Side-chain changes in a minibinder against an archaeal PadR regulator

The target is a PadR family transcriptional regulator from a Theionarchaea archaeon.

Target sequence: MTYNIVNPTIPFRAKARNETETGHKNREKTGDDRVEEERTERDPKFEKSLISGIISLVLLSIISTSREPLYGYLIWKKMETRENGNVTLKQGTIYPVLRMLQKEGLLESKIRASDSGPARRYYWITAKGEATLKIWKESWYSARDFVEKILGGETNE

Starting binder: SGEEEREIRKAIRYYKQYLDYEMNYVQPILAGKRAAGSPEPEEVEELQEELNNLRELVKKASSLKELEDLEDIFNDIFARVSMLP

Predicted complex (target, then binder):
């Protein structure tokens, strides 16, 4: 059977980096450097929208799997590393989400001295956060399966 | 108690140090966007004014609650700076 979600060749992965979209096909330049293949293959706005909709799940999961409390830069680096440096979300965009997760009781945080410099805000997951993450993962799997059915038609499940 | 007040003042100092570091981290990013000629120059100038104002508010803050509110403002600024083209 074919598992569309487990197929790593699906192009909707948020691997595209931010690109300027100004002047996409308005060039009158000559030659083979028309660059239409790069611009027509990706839609960065759509890719950002997809990741933004699940960023709370992603951040909570990254923090849950860490043995140590993490501060925001490290959380972002772990996200970037798992996407081979192709993170579509900018570093600053995660902090309001982390703060919201903390205000909802899914994370705790404290400002503490850092080994490498000035005080930083460290985050760690709470028991409520672990329980919520489990529920959110199930919601994600349901959404994934629904999307795959629509995009690929019915699988022979 | 006097010990509790000392601990609160220490926490406020640490909070301000943390926010100062964060604002100092963002400042050159914003300056780089300005120098590169952002297609949204009004947003760049608005963010610079917001950051300047935030620095003054952090200096004047006298409670942890106040600093928590200011951190939320900072996080919004950082997110918007990050999204500048």
């Amino acid at each position: 059977m074919t598992y569309n979600i487990v197929n790593p060749t699906i192009p909707f992965r948020a691997k595209a980096r931010n690109e300027t979209e100004t002047g996409h096909k308005n060039r009158e330049k000559t030659g083979d450097d028309r660059v239409e293949e790069e611009r027509t293959e990706r839609d960065p706005k759509f890719e950002k929208s997809l990741i933004s909709g699940i960023i709370s799940l992603v951040l909570l999961s990254i923090i849950s799997t860490s043995r140590e409390p993490l501060y925001g830069y490290l959380i972002w680096k772990k996200m970037e590393t798992r996407e081979n440096g192709n993170v579509t979300l900018k570093q600053g965009t995660i902090y309001p989400v982390l703060r919201m997760l903390q205000k909802e009781g899914l994370l705790e945080s404290k400002i503490r001295a850092s080994d490498s410099g000035p005080a930083r805000r460290y985050y760690w997951i709470t028991a409520k956060g672990e329980a919520t993450l489990k529920i959110w993962k199930e919601s994600w799997y349901s959404a994934r399966d629904f999307v795959e059915k629509i995009l690929g038609g019915e699988t022979n499940e | 108690s006097g010990e509790e007040e000392r601990e609160i003042r220490k926490a406020i100092r640490y909070y301000k140090q943390y926010l100062d570091y964060e604002m100092n981290y963002v400042q050159p990013i914003l300056a780089g966007k300005r120098a590169a000629g952002s297609p949204e120059p009004e947003e760049v100038e608005e963010l610079q004014e917001e950051l300047n104002n935030l620095r003054e508010l952090v200096k004047k803050a006298s409670s942890l609650k106040e600093l928590e509110d200011l951190e939320d403002i900072f996080n919004d600024i950082f997110a918007r700076v990050s999204m500048l083209p």

All structures and outcomes here are computed predictions, with no laboratory measurement behind them.

The first variant carries the binder mutations Y18F, E71F and S82D. On the target, Y18 lies against I111, A119, R120 and R121, E71 forms a salt bridge with R121, and S82 touches K90 and hydrogen-bonds to the G92 backbone. The variant is dropped, predicted to bind far worse than the starting design, which serves as the baseline. No reliable complex emerges, though losing the charge pair is a plausible cause.

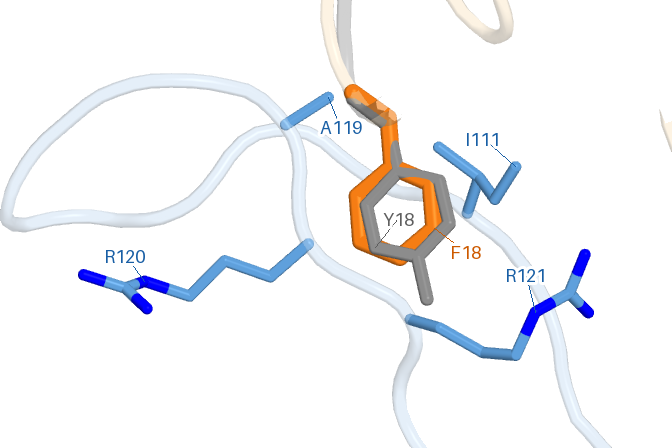
Y18F overlaid on the baseline pose by target I111 and A119 to R121, with the old side chain gray, the new one orange and the target blue. In every panel, a dashed line is a polar contact in that particular model; the text goes by what most predictions agree on, which may be fewer bonds.

In E68D/F78L/M83Q, the binder's E68 originally grazes target R99, F78 rests on Q91, G92 and Y95, and M83 meets K48, K90 and T93. Modelling suggests that the mutations greatly hinder recognition. The binder shifts, D68 and E71 pair with R99, and Q83 hydrogen-bonds to K48, but L78 and Y25 both lose target Q91. Leucine may be too small to replace the ring.

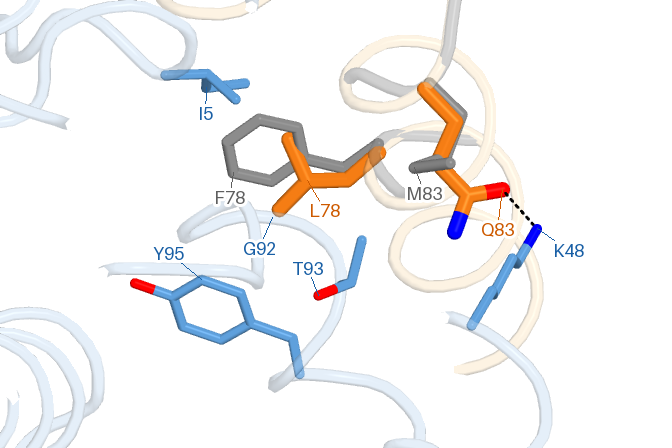
F78L and M83Q near target K48, G92, T93 and Y95, with the old binder superposed.

Y14W/S82G/M83E alters binder Y14, at the fringe of target I111, and S82 and M83, which both touch K90. Against the baseline, it is a much weaker predicted binder. In the shifted pose W14 stays peripheral, G82 loses the hydrogen bond to G92, and E83 pairs with K48 but leaves K90 and T93. The new salt bridge apparently cannot compensate.

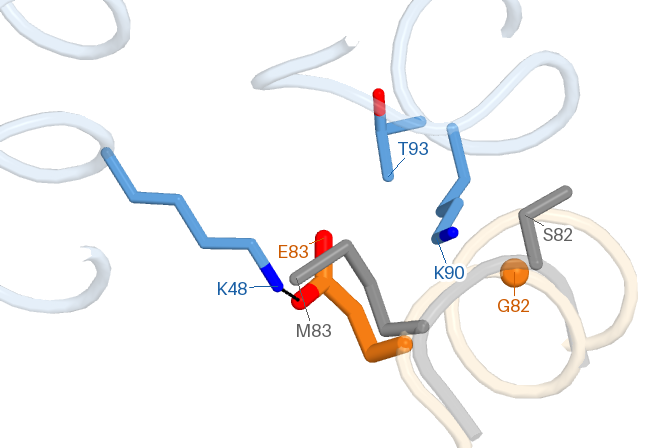
M83E and S82G near target K48, K90 and T93, with the old binder superposed.

Y14M/Y15E/F78H changes peripheral Y14, the ring of F78, and Y15, which touches target I111 and hydrogen-bonds to R121. This variant is set aside, with far poorer computed binding. M14 reaches I111 and A113 and E15 pairs with R121, but the binder moves and both H78 and Y25 lose Q91. The same loss accompanies leucine at 78, suggesting that phenylalanine helps seat this region.

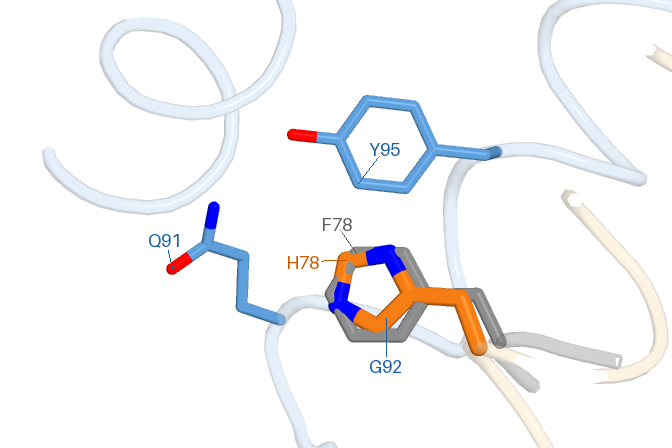
F78H beside target Q91, G92 and Y95.

Y21L/F78W/S82E replaces binder Y21, which lies on target P118 and hydrogen-bonds to R120, along with F78 and S82, neighbors of G92. The model indicates severely impaired recognition and gives no dependable placement. Two larger side chains might crowd the surface around G92.

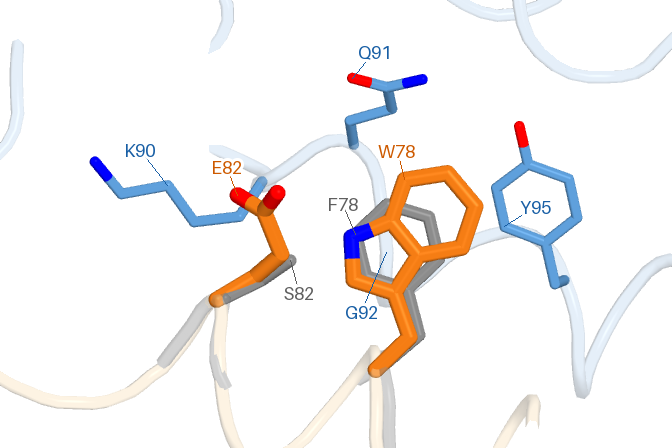
S82E and F78W overlaid on the baseline pose by target K90 to G92 and Y95.

Q17M/E71D/S82Q involves binder Q17, which has no lasting contact, E71, the partner of target R121, and S82, beside K90. It is expected to be a far weaker binder than the baseline, and its position is uncertain. Aspartate keeps the charge at 71 but may lack the reach.

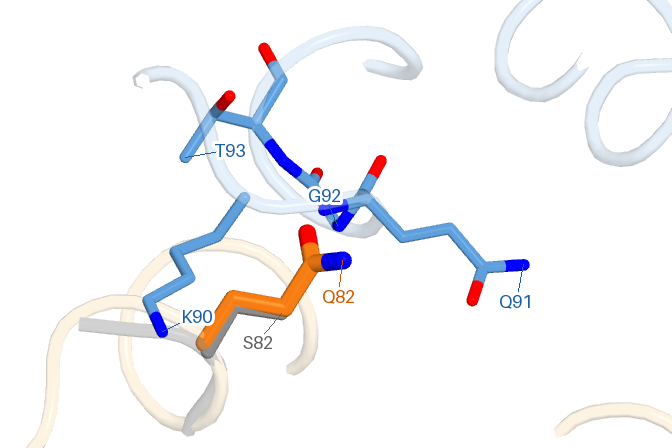
S82Q overlaid on the baseline pose by target K90 to T93.

Y18E/F78H/A79Y exchanges the binder rings lying on target I111 and Y95, and also A79, which sits against T93. The variant is discarded, as predicted binding falls steeply. The complex is unresolved, perhaps because two broad packing surfaces become more polar while a small side chain becomes bulky.

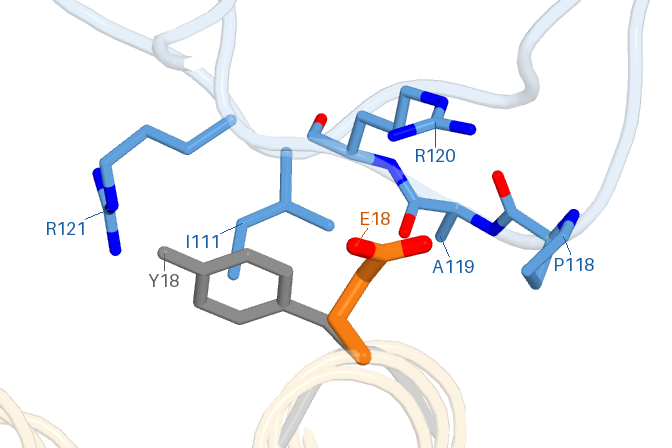
Y18E overlaid on the baseline pose by target I111 and P118 to R121.

G2E/Y18W/A79E alters binder G2, which has no stable contact, Y18 on the target's I111 patch, and A79 at T93. Our model suggests that these mutations hinder recognition. E2 remains unengaged, W18 and E79 keep their predecessors' partners, and a shift brings binder E68 and E71 to R99. These contacts do not explain the decline.

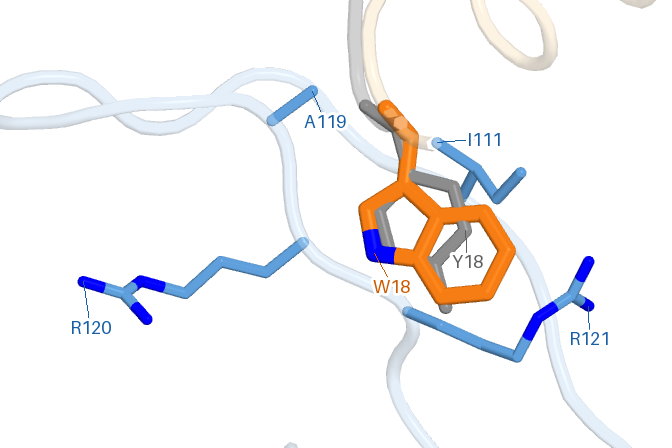
Y18W beside target I111 and A119 to R121.

Y25R/E71Y/A79L removes binder Y25, which leans on and hydrogen-bonds to target Q91, together with E71 at R121 and A79 at T93. Relative to the baseline, it is a much weaker binder in the prediction, with no convincing pose. Losing both polar links could account for this, as could crowding at T93.

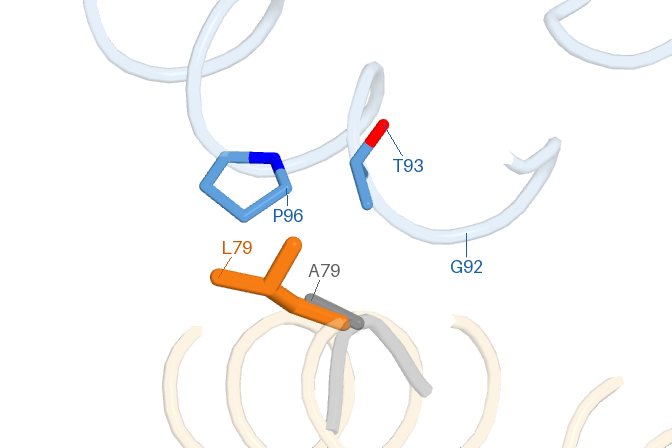
A79L overlaid on the baseline pose by target G92, T93 and P96.

Q17Y/Y25Q/D72W changes the binder's unengaged Q17, Y25 at target Q91, and D72, which forms salt bridges with R99 and K103. It is dropped for far worse modelled binding, and cannot be placed reliably. Tryptophan offers no negative charge to these basic residues, a likely contributor.

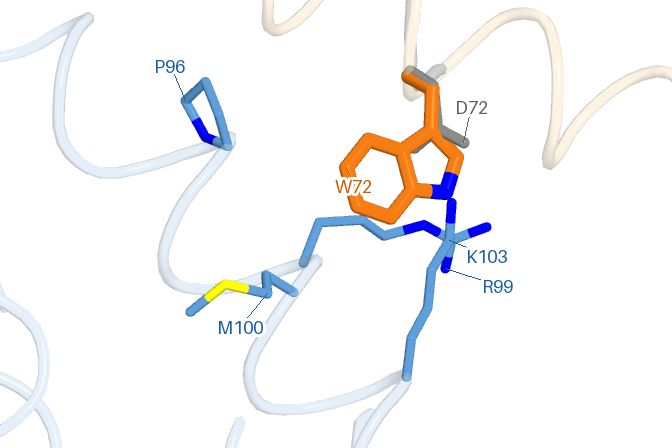
D72W overlaid on the baseline pose by target P96, R99, M100 and K103.

Y25Q/N75M/M83I concerns binder Y25 at target Q91, N75 against Y95 and P96, and M83 at K48, K90 and T93. Recognition is predicted to suffer. Q25 makes no persistent contact, M75 trades P96 for R99, and I83 only skims its partners. The shorter side chains at 25 and 83 probably leave the interface looser.

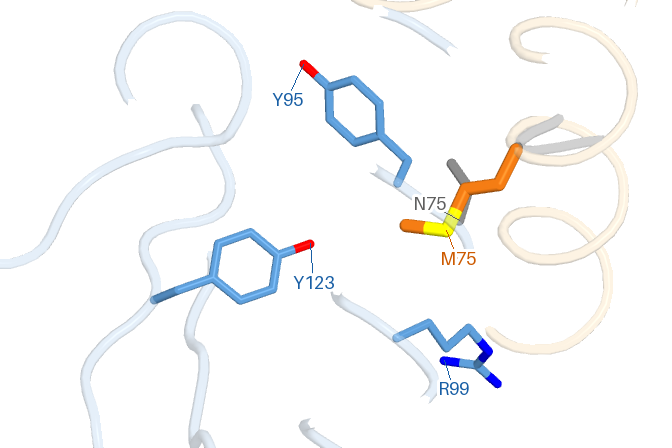
N75M near target Y95, R99 and Y123, with the old binder superposed.

E71Q/N75Y/S82A replaces the binder residues that pair with target R121, touch P96 and hydrogen-bond to G92. Beside the baseline, it is a far weaker computed binder and finds no settled orientation. Glutamine keeps the shape of glutamate without its charge, which may matter, though the other mutations could be equally responsible.

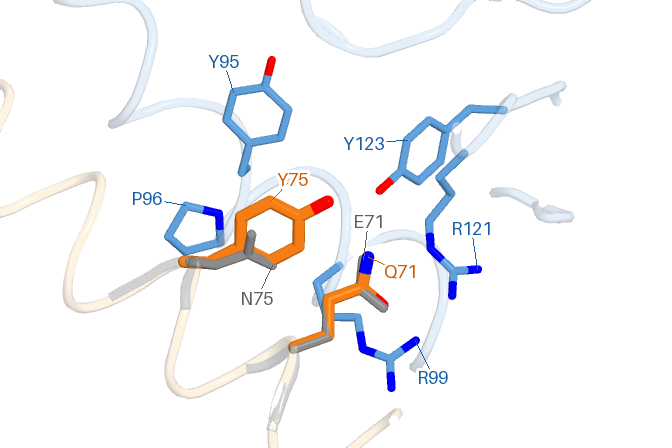
N75Y and E71Q overlaid on the baseline pose by target Y95, P96, R99 and R121.

Y14L/Y15A/S82D changes the two binder tyrosines near target I111, of which Y15 also bonds to R121, and S82 at K90 and G92. The variant is kept, predicted to bind far better, and becomes the baseline. The binder shifts, L14 meets A113, A15 only brushes I111, and D72 settles against R99. D82 touches K90 and G92 and hydrogen-bonds to the backbones of Q91 and G92. A short carboxylate is well suited to backbone NH groups near a lysine, and removing the rings may allow the new seating. S82D also appears in the unsuccessful first variant, however, so any benefit depends on its companions.

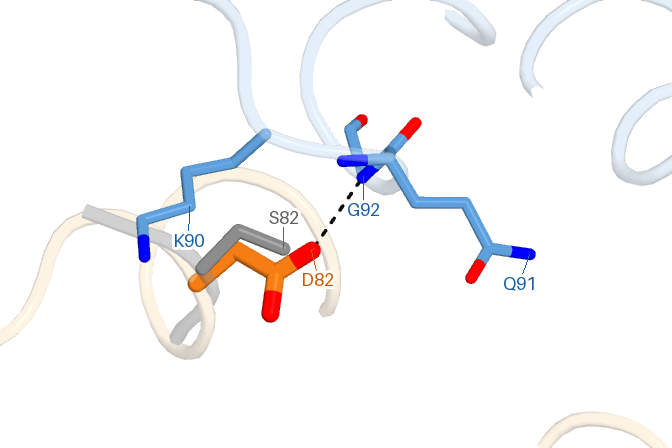
S82D beside target K90, Q91 and G92.

On this new baseline, E68R/F78L/M83V alters binder E68, now paired with target R99, F78 on Q91, G92 and Y95, and M83 on K48 and T93. The model points to greatly hindered recognition. R68 hydrogen-bonds to Q102 but brings positive charge close to R99 and R121, L78 again loses Q91, and V83 disengages. As the binder moves, Y21 leaves R120, Y25 loses its bond to Q91, and D72 parts from K103. Repulsion and reduced packing probably both contribute.

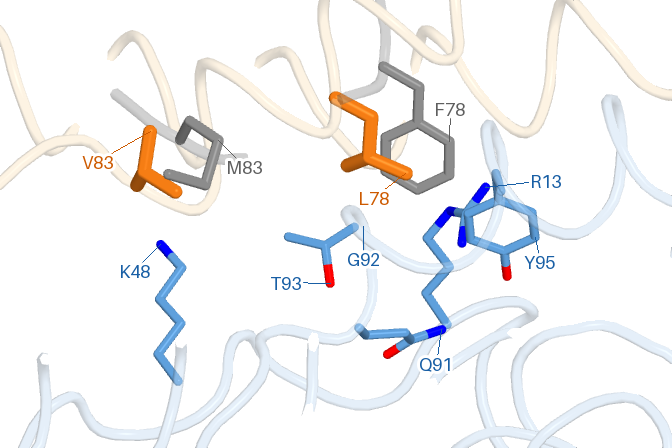
F78L and M83V near target K48, Q91 to T93 and Y95.

E22K/D82E/M83F involves binder E22, in glancing contact with target R120, D82 at the Q91 and G92 backbones, and M83 at K48 and T93. It is predicted to be much weaker than the baseline, with no trustworthy pose. Glutamate may overshoot the backbone site, and lysine may be unwelcome near R120.

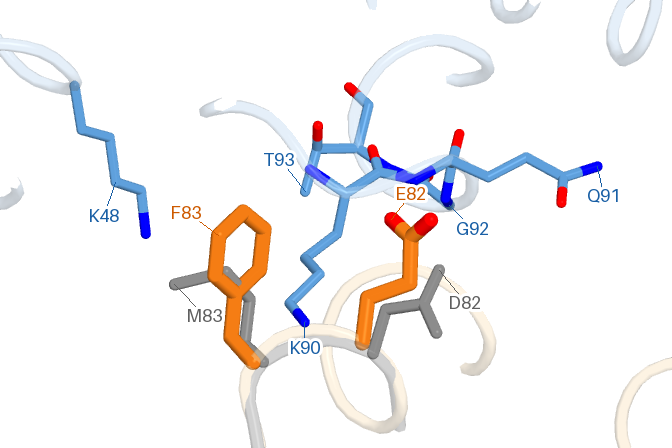
M83F and D82E overlaid on the baseline pose by target K48 and K90 to T93.

A15K/Y21W/Y25H changes binder A15 near target I111, Y21 on P118 and R120, and Y25 at Q91. This variant is rejected, with far poorer expected binding and no well-defined complex. The substitute rings may fit badly, or K15 may be repelled by R121.

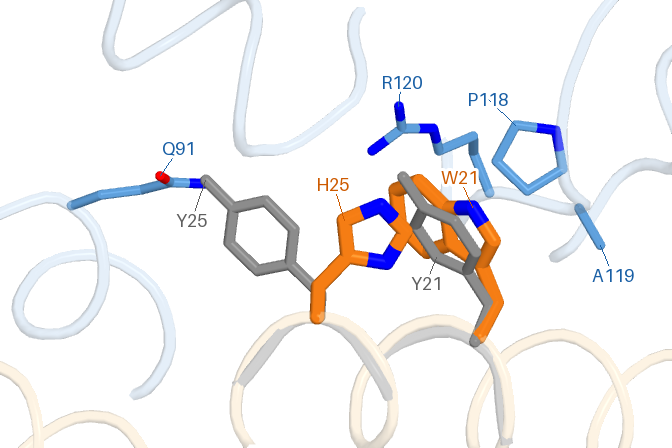
Y21W and Y25H overlaid on the baseline pose by target Q91 and P118 to R120.

E22M/N24M/E68D alters binder E22 at the edge of target R120, N24, which has no regular partner, and E68, paired with R99. Our model suggests enhanced recognition, and all three mutations are carried forward. The pose adjusts, M22 lies against Y95, and M24 remains unengaged. D68 and E71 each now pair with both R99 and R121, although D72 packs less against R99. The added nonpolar contact and wider charge network plausibly help, but E68D also occurs in an earlier losing variant and cannot be credited alone.

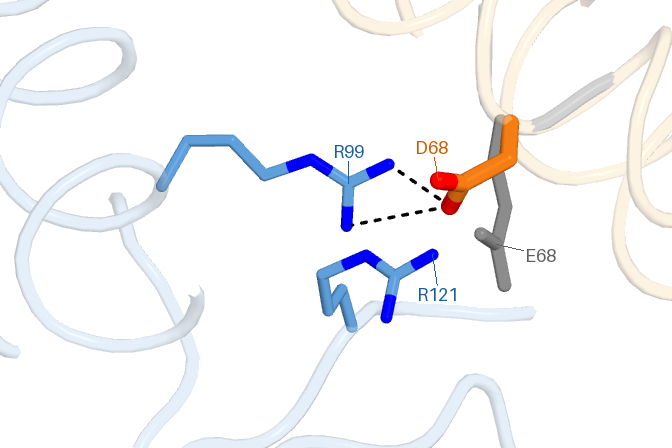
E68D beside target R99 and R121, with the old binder superposed.

The best design thus carries Y14L, Y15A, E22M, N24M, E68D and S82D. Its modelled interface is confident, and its predicted binding is far better than at the start.

Final binder: SGEEEREIRKAIRLAKQYLDYMMMYVQPILAGKRAAGSPEPEEVEELQEELNNLRELVKKASSLKELDDLEDIFNDIFARVDMLP

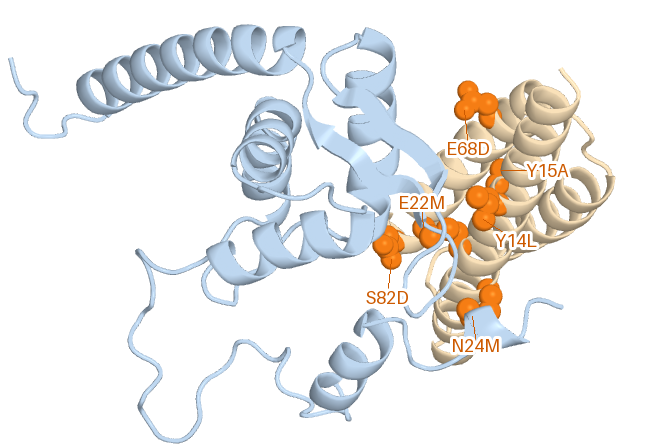
The final complex, with the target pale blue, the binder pale orange and mutated side chains as orange spheres.

For this target, the predictions favor acidic residues at binder positions 68, 71 and 72 of the third helix, facing target R99, K103 and R121, and a short aspartate at 82 for the Q91 and G92 backbones. Between them, N75 meets Y95 and P96, and F78 covers Q91, G92 and Y95. On the binder's first helix, they favor tyrosines at 18, 21 and 25, against target I111 and A119 to R121, P118, and Q91 respectively. Leucine at 14 and methionine at 22 supply nonpolar contacts with A113 and Y95, with a small alanine at 15.

The predictions disfavor variants that put positive charge near the target's arginines, replace E71, D72, F78 or those three tyrosines, enlarge A79, or use longer side chains at 82. Because the mutations are tested only in combination, these preferences remain inferences.